Student: The target is a DUF4287 domain-containing protein from Streptomyces: MTDSVKGPASYFPSIEKKYGRPVAEWKDLIRSSPLTRHGELVTWLKTEHALGHGHANALVAHTLAEDNGR

The starting antibody Fv, numbered sequentially along each chain, is: VH: EVQLQQSGPVLVKPGASVKISCKASGYTFTIYTIHWVRQSNGKSLEWIGRIYPRSGDTSYKHNFKDKASLTVDKSSSTAYMELHSLTSEDSAVYYCAREHLAYWGQGTTLTVSS VL: QAVVTQESALTTSPGETVTLTCRSSTGAVTDEQLVNWVQEKPDHLFTGLIAGTDNRFPGVPARFSGSLIGDKAALTITGAQTEDEAIYFCALGYDAHLVFGGGTKLTVL

Structure prediction before any mutation:
């Protein structure tokens, strides 16, 4: 039995604090990318933009969910 | 139209330093990383490093850490690569390329001749 | 240290389908290598073709497509044209560093 898991947005205060940028700017960056696959977007943010894995994963998950109307 | 315009060819002696420029236009300079790559003997490509213009954060291939220094000037939308302690083995064509290797500069030929 | 391997040369004809491959010495090419494909034409003209597995840049003809096939990344040109004669490089990422393959010289006769 798994514990309940907070959604990606629960990381946003820590993302903004750690990287000094609004989440809206991160989402704009993700939307400007030619990449579409979740795994590639996460790898890209980690390697080109120095995000931690959990933060990159949360930003990508939230942005893709928003763009799918969720 | 996205363009990366590099500075012209350079001829120098061993031991010198040079600074190569890459002026970006046609997009918002600060949102995309700039990669630097060299092509030796018109054949193989070597990745040198990258810089994120918004923050100035850099990453280098380990064999270039003491060879190259990457900087930006955000006000002129220009990336720079300074190359240090040049030897004849550093003779190559040097390129800047935008994030994802999408757009490339025209190249800067560096000749190091004793 | 990682080595990225490409065919050194391939020959095709106009209208044919040709596939170029990109292999990593460390194992399978996955999303974690974040492949990029680049074309070099005469006069040192470099153009990005594909970011990641299969995302064409704007202006790149639809005959260019990318995929992961087995353990390798692949670039496929469906209906090759004479202007596709060029050198094609792949680049793979390893912990924020890029490694280029040796390039494939494609001849279209």
């Amino acid at each position: 039995m798994t514990d309940s898991v907070k959604g990606p947005a629960s990381y946003f205060p820590s993302i903004e604090k750690k990287y000094g940028r609004p989440v809206a700017e991160w989402k704009d960056l993700i939307r400007s990318s030619p990449l579409t696959r979740h795994g590639e977007l996460v790898t890209w943010l980690k390697t080109e933009h120095a995000l931690g894995h959990g933060h990159a994963n949360a930003l990508v998950a939230h942005t893709l969910a928003e763009d799918n109307g969720r | 139209e996205v363009q990366l315009q590099q500075s012209g060819p350079v001829l120098v002696k061993p031991g010198a330093s040079v600074k190569i420029s890459c002026k970006a236009s046609g997009y918002t300079f600060t949102i995309y990383t700039i990669h630097w790559v060299r092509q030796s003997n018109g054949k193989s490509l070597e990745w040198i490093g990258r810089i994120y213009p918004r923050s100035g954060d850099t990453s280098y291939k380990h064999n270039f850490k003491d060879k190259a220094s990457l900087t930006v000037d955000k006000s002129s939308s220009t990336a720079y690569m300074e190359l240090h302690s040049l030897t004849s083995e550093d003779s190559a064509v040097y390129y800047c390329a935008r994030e994802h290797l999408a757009y490339w500069g025209q190249g800067t030929t560096l000749t190091v001749s004793s | 240290q990682a080595v990225v391997t490409q065919e050194s040369a391939l020959t095709t004809s106009p209208g044919e389908t040709v596939t170029l491959t990109c292999r990593s010495s460390t194992g399978a090419v996955t999303d974690e290598q974040l492949v990029n494909w680049v074309q070099e034409k005469p006069d040192h003209l470099f153009t990005g073709l594909i970011a990641g597995t299969d995302n064409r840049f704007p202006g790149v003809p639809a005959r260019f497509s990318g995929s992961l096939i087995g353990d390798k990344a692949a670039l496929t040109i469906t209906g090759a044209q004479t202007e596709d004669e060029a050198i094609y490089f792949c680049a793979l990422g390893y912990d924020a560093h890029l490694v280029f393959g040796g390039g494939t010289k494609l001849t279209v006769l």

Where does it sit?

Tutor: On the target's helices around E40, T43, W44 and E48, and loops bearing R21 and P34 to R37. I mark antibody residues heavy or light; unmarked ones are the target's. Every structure and outcome here is calculated, not measured. Each trial mutates the reference, the best design so far.

Student: Is heavy T33M/H100D with light D31N predicted to bind less well than the reference?

Tutor: Yes, less well. Originally, heavy T33 hydrogen-bonds to E48, heavy H100 rests on P34, L35 and W44, and light D31 pairs with R37. The variant has no reliable placement, so its contacts are unknown.

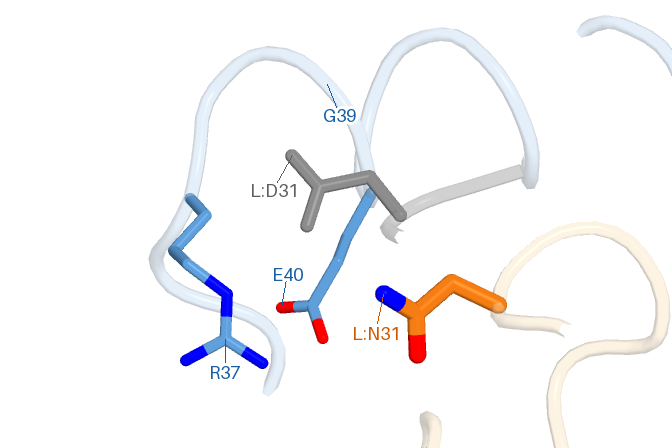
Light D31N near R37, G39 and E40, with the old side chain gray, the new orange and target residues blue. The close-ups each come from a single predicted structure, whose polar contacts are dashed; only those that persist from model to model count as bonds in the text.

Student: Tell me if heavy R54Y with light T53L/N55F compromises predicted binding.

Tutor: It does, and the pose becomes uncertain. These mutations remove heavy R54's salt bridge to E25 and the polar side chains that light T53 and N55 offer E40 and T36.

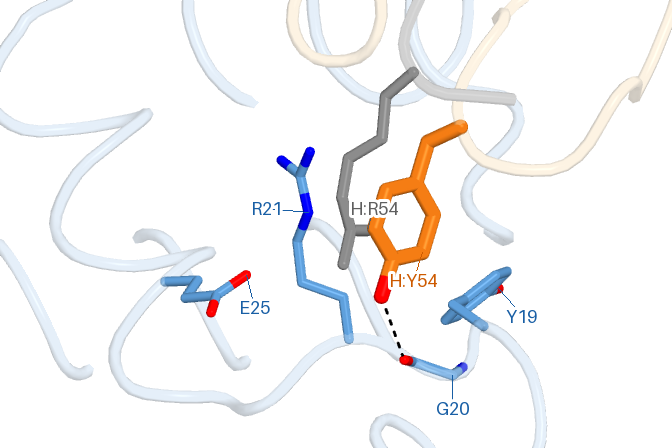
Heavy R54Y near G20, R21 and E25.

Student: Is heavy T33S/R50T with light F57Y a predicted upgrade or downgrade?

Tutor: A downgrade, again without a dependable pose. Heavy T33 and R50 both lie against E48, and shorter replacements may leave it unsupported. Light F57's contact with P34 could also be affected.

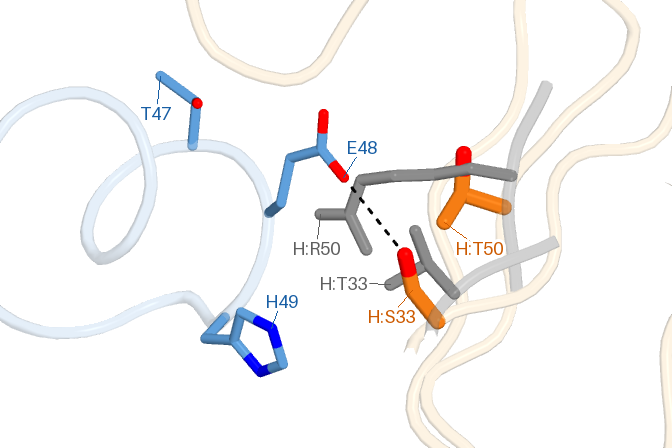
Heavy T33S/R50T near T47, E48 and H49.

Student: Should we expect heavy Y32F/Y52F with light D31Q to bind less well?

Tutor: No, better, and it becomes the reference. Heavy F32 packs against L29 and S32, where tyrosine only grazed S32. Heavy F52 keeps H49 but loses a hydrogen bond to R21. Light Q31 gives up the R37 salt bridge but sheds a negative charge beside E40. Better packing or less repulsion could be responsible.

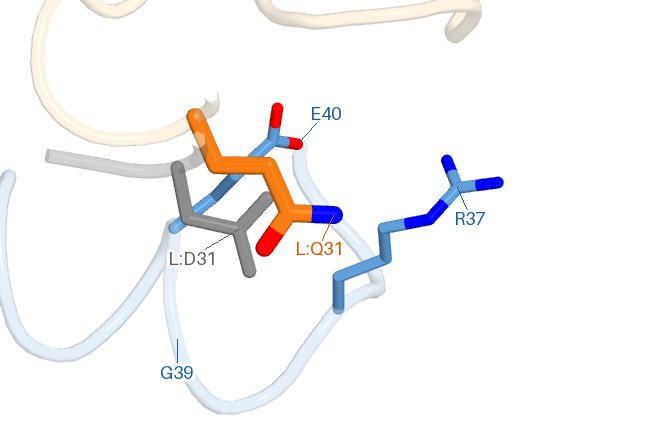
Light D31Q near R37, G39 and E40.

Student: Does heavy R54L/H100A with light E32D compromise modelled binding?

Tutor: Yes, severely, leaving no trustworthy pose. Leucine cannot pair with E25, and alanine lacks the ring that covers P34, L35 and W44. Light E32, which hydrogen-bonds to T43, is also shortened.

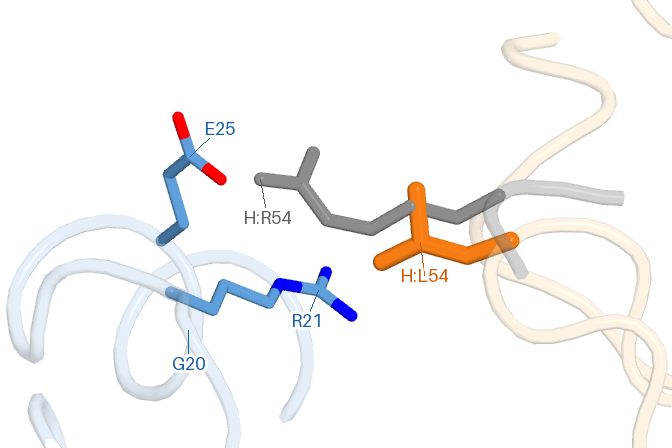
Heavy R54L near G20, R21 and E25.

Student: Upgrade or downgrade for heavy R50K with light D54G/N55L?

Tutor: A large predicted downgrade. Heavy K50 preserves the E48 salt bridge, but light G54 loses the one to R37. Light L55 loses the T36 hydrogen bond, though its backbone bonds to P34. Those lost polar contacts are plausible causes.

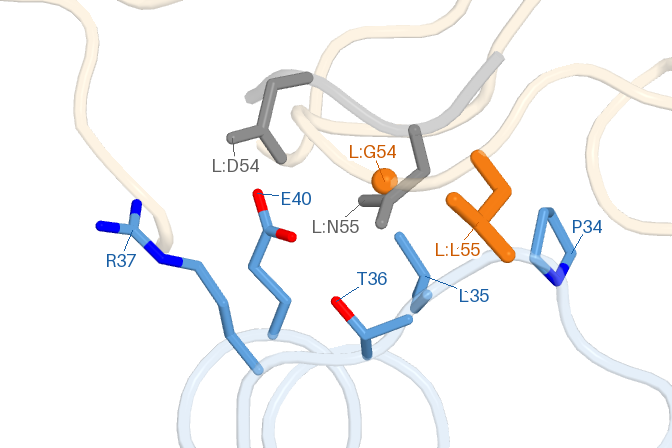
Light D54G/N55L near P34, T36 and R37.

Student: Is heavy I31L/F32H with light G93H expected to bind less well?

Tutor: No, better, so all three carry forward. Heavy L31 extends its packing from L29 to D28, heavy H32 trades packing for a hydrogen bond to S32, and light H93 just reaches E48. Histidine may suit S32 because its ring can bond with a hydroxyl.

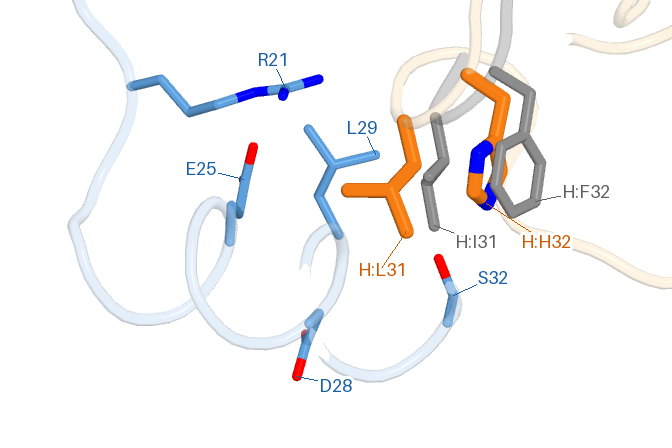
Heavy I31L/F32H near D28, L29 and S32.

Student: Tell me if heavy R54L/H100S with light E32D hurts predicted binding.

Tutor: It does. Heavy L54 still touches R21 but loses arginine's bonds to E25 and the G20 backbone. Heavy S100 only brushes P34 and W44, dropping histidine's hydrogen bond to S33. Light D32 scarcely reaches T43.

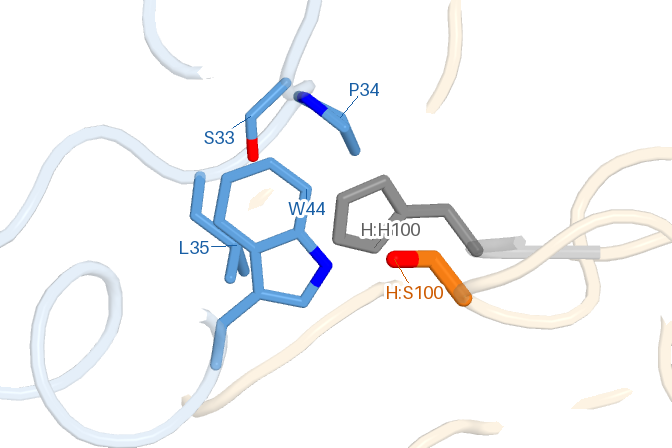
Heavy H100S near S33, P34, L35 and W44.

Student: Which way does light V29I/Q31E/E32D move predicted binding?

Tutor: Sideways, so the reference stays. Light residue 29 makes no lasting contact either way, and light E31 still lies against E40 despite their like charges. Light D32 keeps the T43 hydrogen bond, suggesting that the heavy mutations explain the preceding loss.

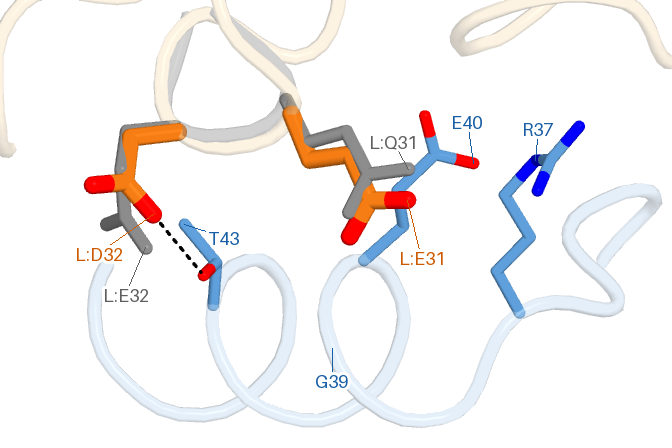
Light Q31E/E32D near E40 and T43.

Student: Does heavy R54L/H100S/A102K bind less well in the model?

Tutor: Yes. The E25 salt bridge and most of heavy H100's contacts disappear again, and heavy T33 lets go of E48. Heavy residue 102 has no steady contact before or after, which points toward the other two mutations.

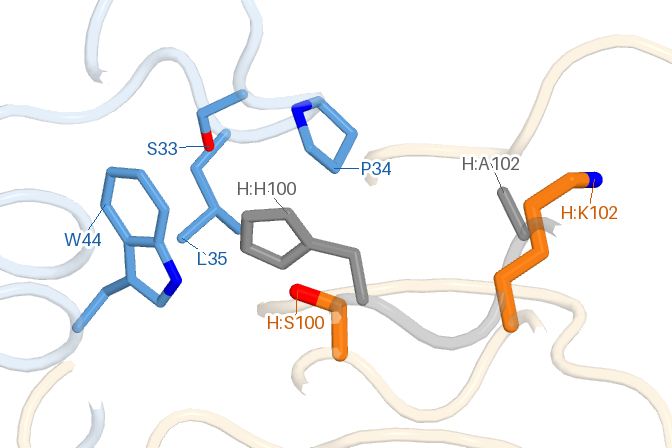
Heavy H100S/A102K near P34, L35 and W44.

Student: Does heavy R54L/H100S with light Q31E compromise expected binding?

Tutor: It does. Light E31 gains contacts with R37 and G39, but heavy L54 loses hold of the target, and heavy S100 trades histidine's contacts for a backbone bond to E48. The shared heavy pair looks costly, though neither is tested alone.

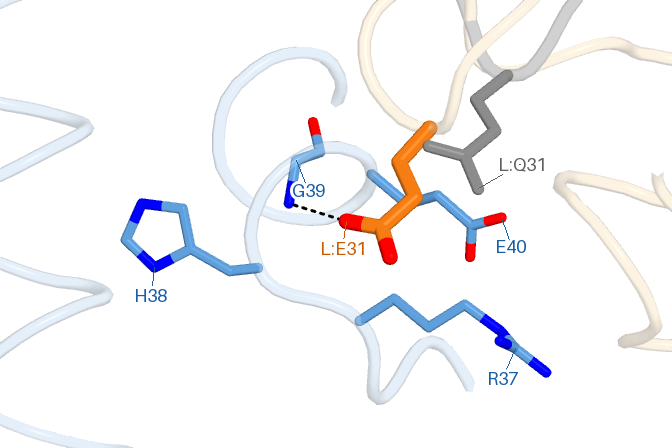
Light Q31E near R37, G39 and E40.

Student: Is heavy F52S/A102K with light Q31E an upgrade or a downgrade?

Tutor: A predicted upgrade, and the new reference. Heavy S52 gives up phenylalanine's packing on R21 and H49, heavy K102 has no stable contact, and light E31 places a like charge beside E40. The contacts don't explain this gain.

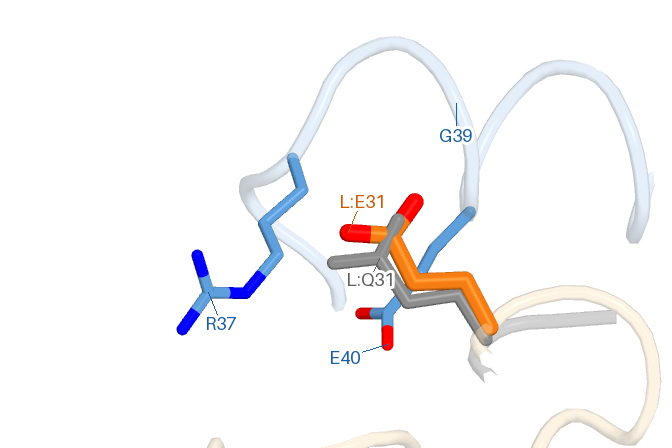
Light Q31E near R37, G39 and E40.

Student: Would heavy L31F/H100D with light E31Q be expected to bind less well?

Tutor: Yes. Heavy F31 leaves D28 and L29 for E25, light Q31 shifts from E40 to R37, and light T53 loses its bonds to E40. Heavy D100 loses all of histidine's contacts; a carboxylate probably suits that largely nonpolar patch poorly.

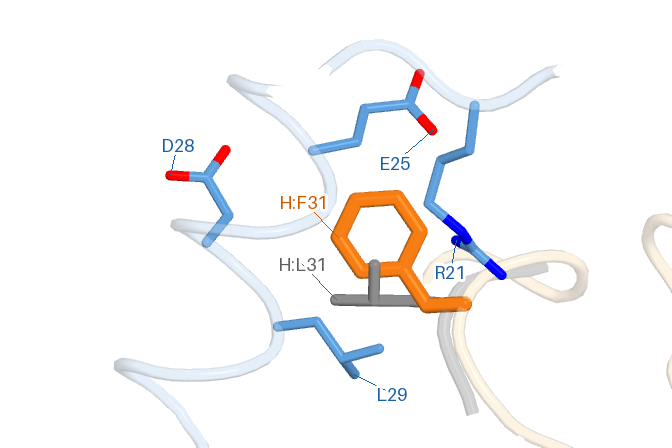
Heavy L31F near E25, D28 and L29.

Student: Tell me if heavy H35Y with light D54W/D95S compromises computed binding.

Tutor: It does. Heavy Y35 retains the E48 hydrogen bond, and light residue 95 still just skims T47. But light W54 merely leans on R37, where aspartate made a salt bridge. Heavy T33 and light T53 also lose their hydrogen bonds, perhaps displaced by the added bulk.

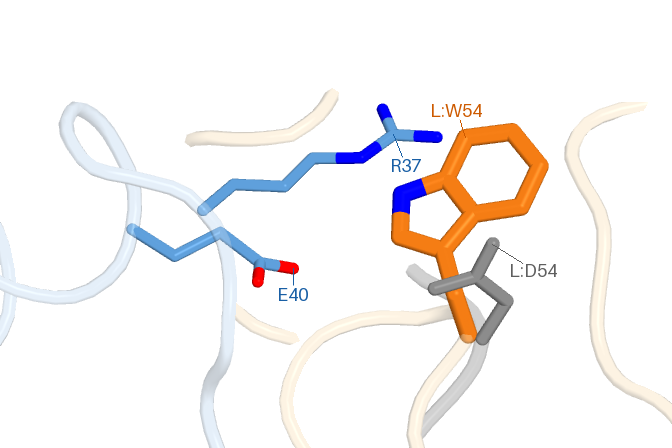
Light D54W near R37 and E40.

Student: Upgrade or downgrade for light L34V/D54K/F57Y?

Tutor: A predicted downgrade. The shorter light V34 keeps T43 and gains L35, but loses E40 and W44. Light K54 abandons R37, as one might expect of two positive charges. Light Y57 stays on P34.

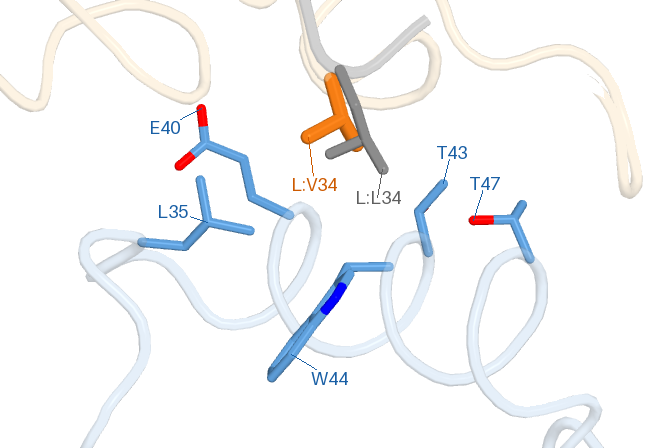
Light L34V near L35, E40, T43 and W44.

Student: Is heavy T33F/R54L with light E31D modelled to bind less well?

Tutor: Yes. Heavy F33 packs against E48 and H49 but cannot replace threonine's hydrogen bond, and heavy H35 and R50 lose theirs to E48 and T47, possibly through crowding. Heavy L54 forfeits E25, and light D31 falls away from E40.

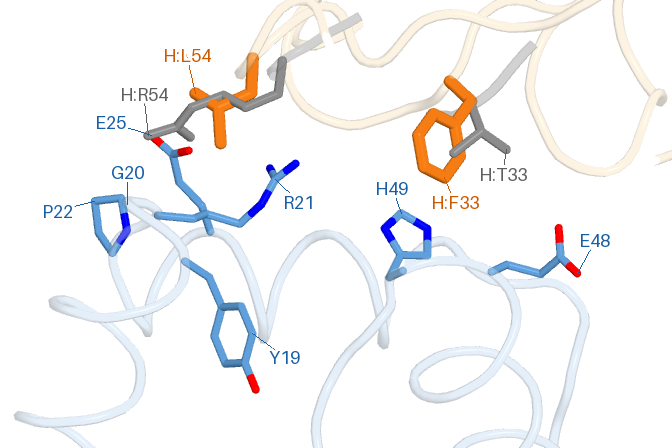
Heavy T33F/R54L near R21, E25, E48 and H49.

Student: Does light L34I/A51L/F57P compromise predicted binding?

Tutor: Yes, greatly. Light I34 exchanges E40 for L35, and light P57 loses phenylalanine's contact with P34. Light L51, in the framework, still touches P34 but may be too bulky there. Proline could also distort the loop.

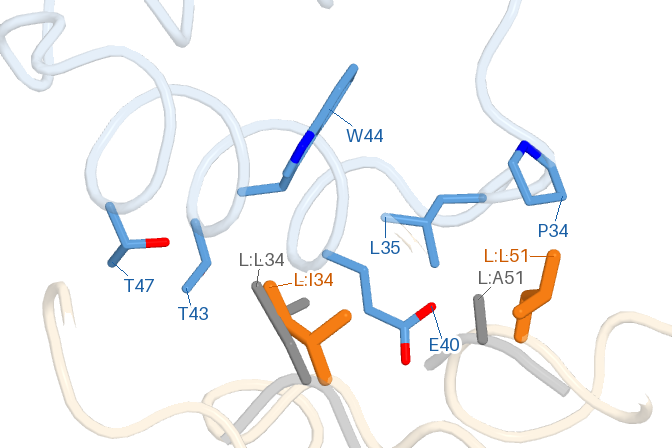
Light L34I/A51L near P34, L35, E40 and W44.

Student: Which design is best overall?

Tutor: The one with heavy I31L/Y32H/Y52S/A102K and light D31E/G93H relative to the start. It is predicted to bind far better, with a confidently modelled interface: VH: EVQLQQSGPVLVKPGASVKISCKASGYTFTLHTIHWVRQSNGKSLEWIGRISPRSGDTSYKHNFKDKASLTVDKSSSTAYMELHSLTSEDSAVYYCAREHLKYWGQGTTLTVSS VL: QAVVTQESALTTSPGETVTLTCRSSTGAVTEEQLVNWVQEKPDHLFTGLIAGTDNRFPGVPARFSGSLIGDKAALTITGAQTEDEAIYFCALHYDAHLVFGGGTKLTVL

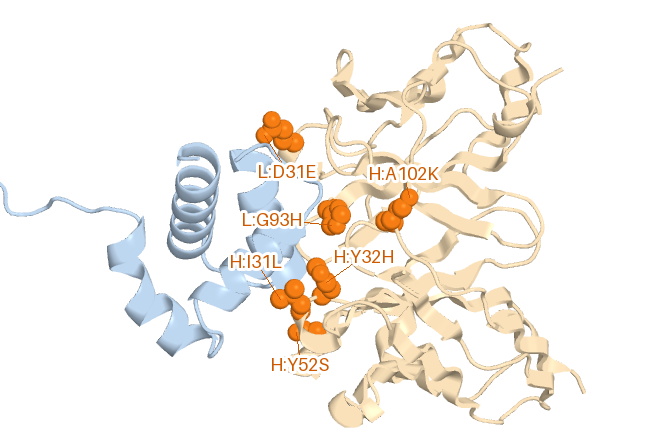
The final complex, target pale blue and binder pale orange, with side chains that differ from the start as orange spheres.

Student: What does this target want from a binder?

Tutor: Mutations come in groups, so individual preferences are inferences. The predictions favor hydrogen-bond donors around E48, supplied by heavy T33, H35 and R50 and light H93, with heavy E99 bonding to W44 and H49. They favor opposite charges at two spots: heavy R54 for E25 and light D54 for R37.

The P34, L35 and W44 patch suits close packing from heavy H100 and light L34, A51 and F57, flanked by polar light T53 and N55 for E40 and T36. Heavy L31 and H32 suit L29 and S32. Light 31 accommodates glutamine or glutamate, and heavy 52 needs no ring.

Avoid removing those salt bridges, making heavy 100 small or acidic, crowding E48, or reshaping the side chains around P34 and W44.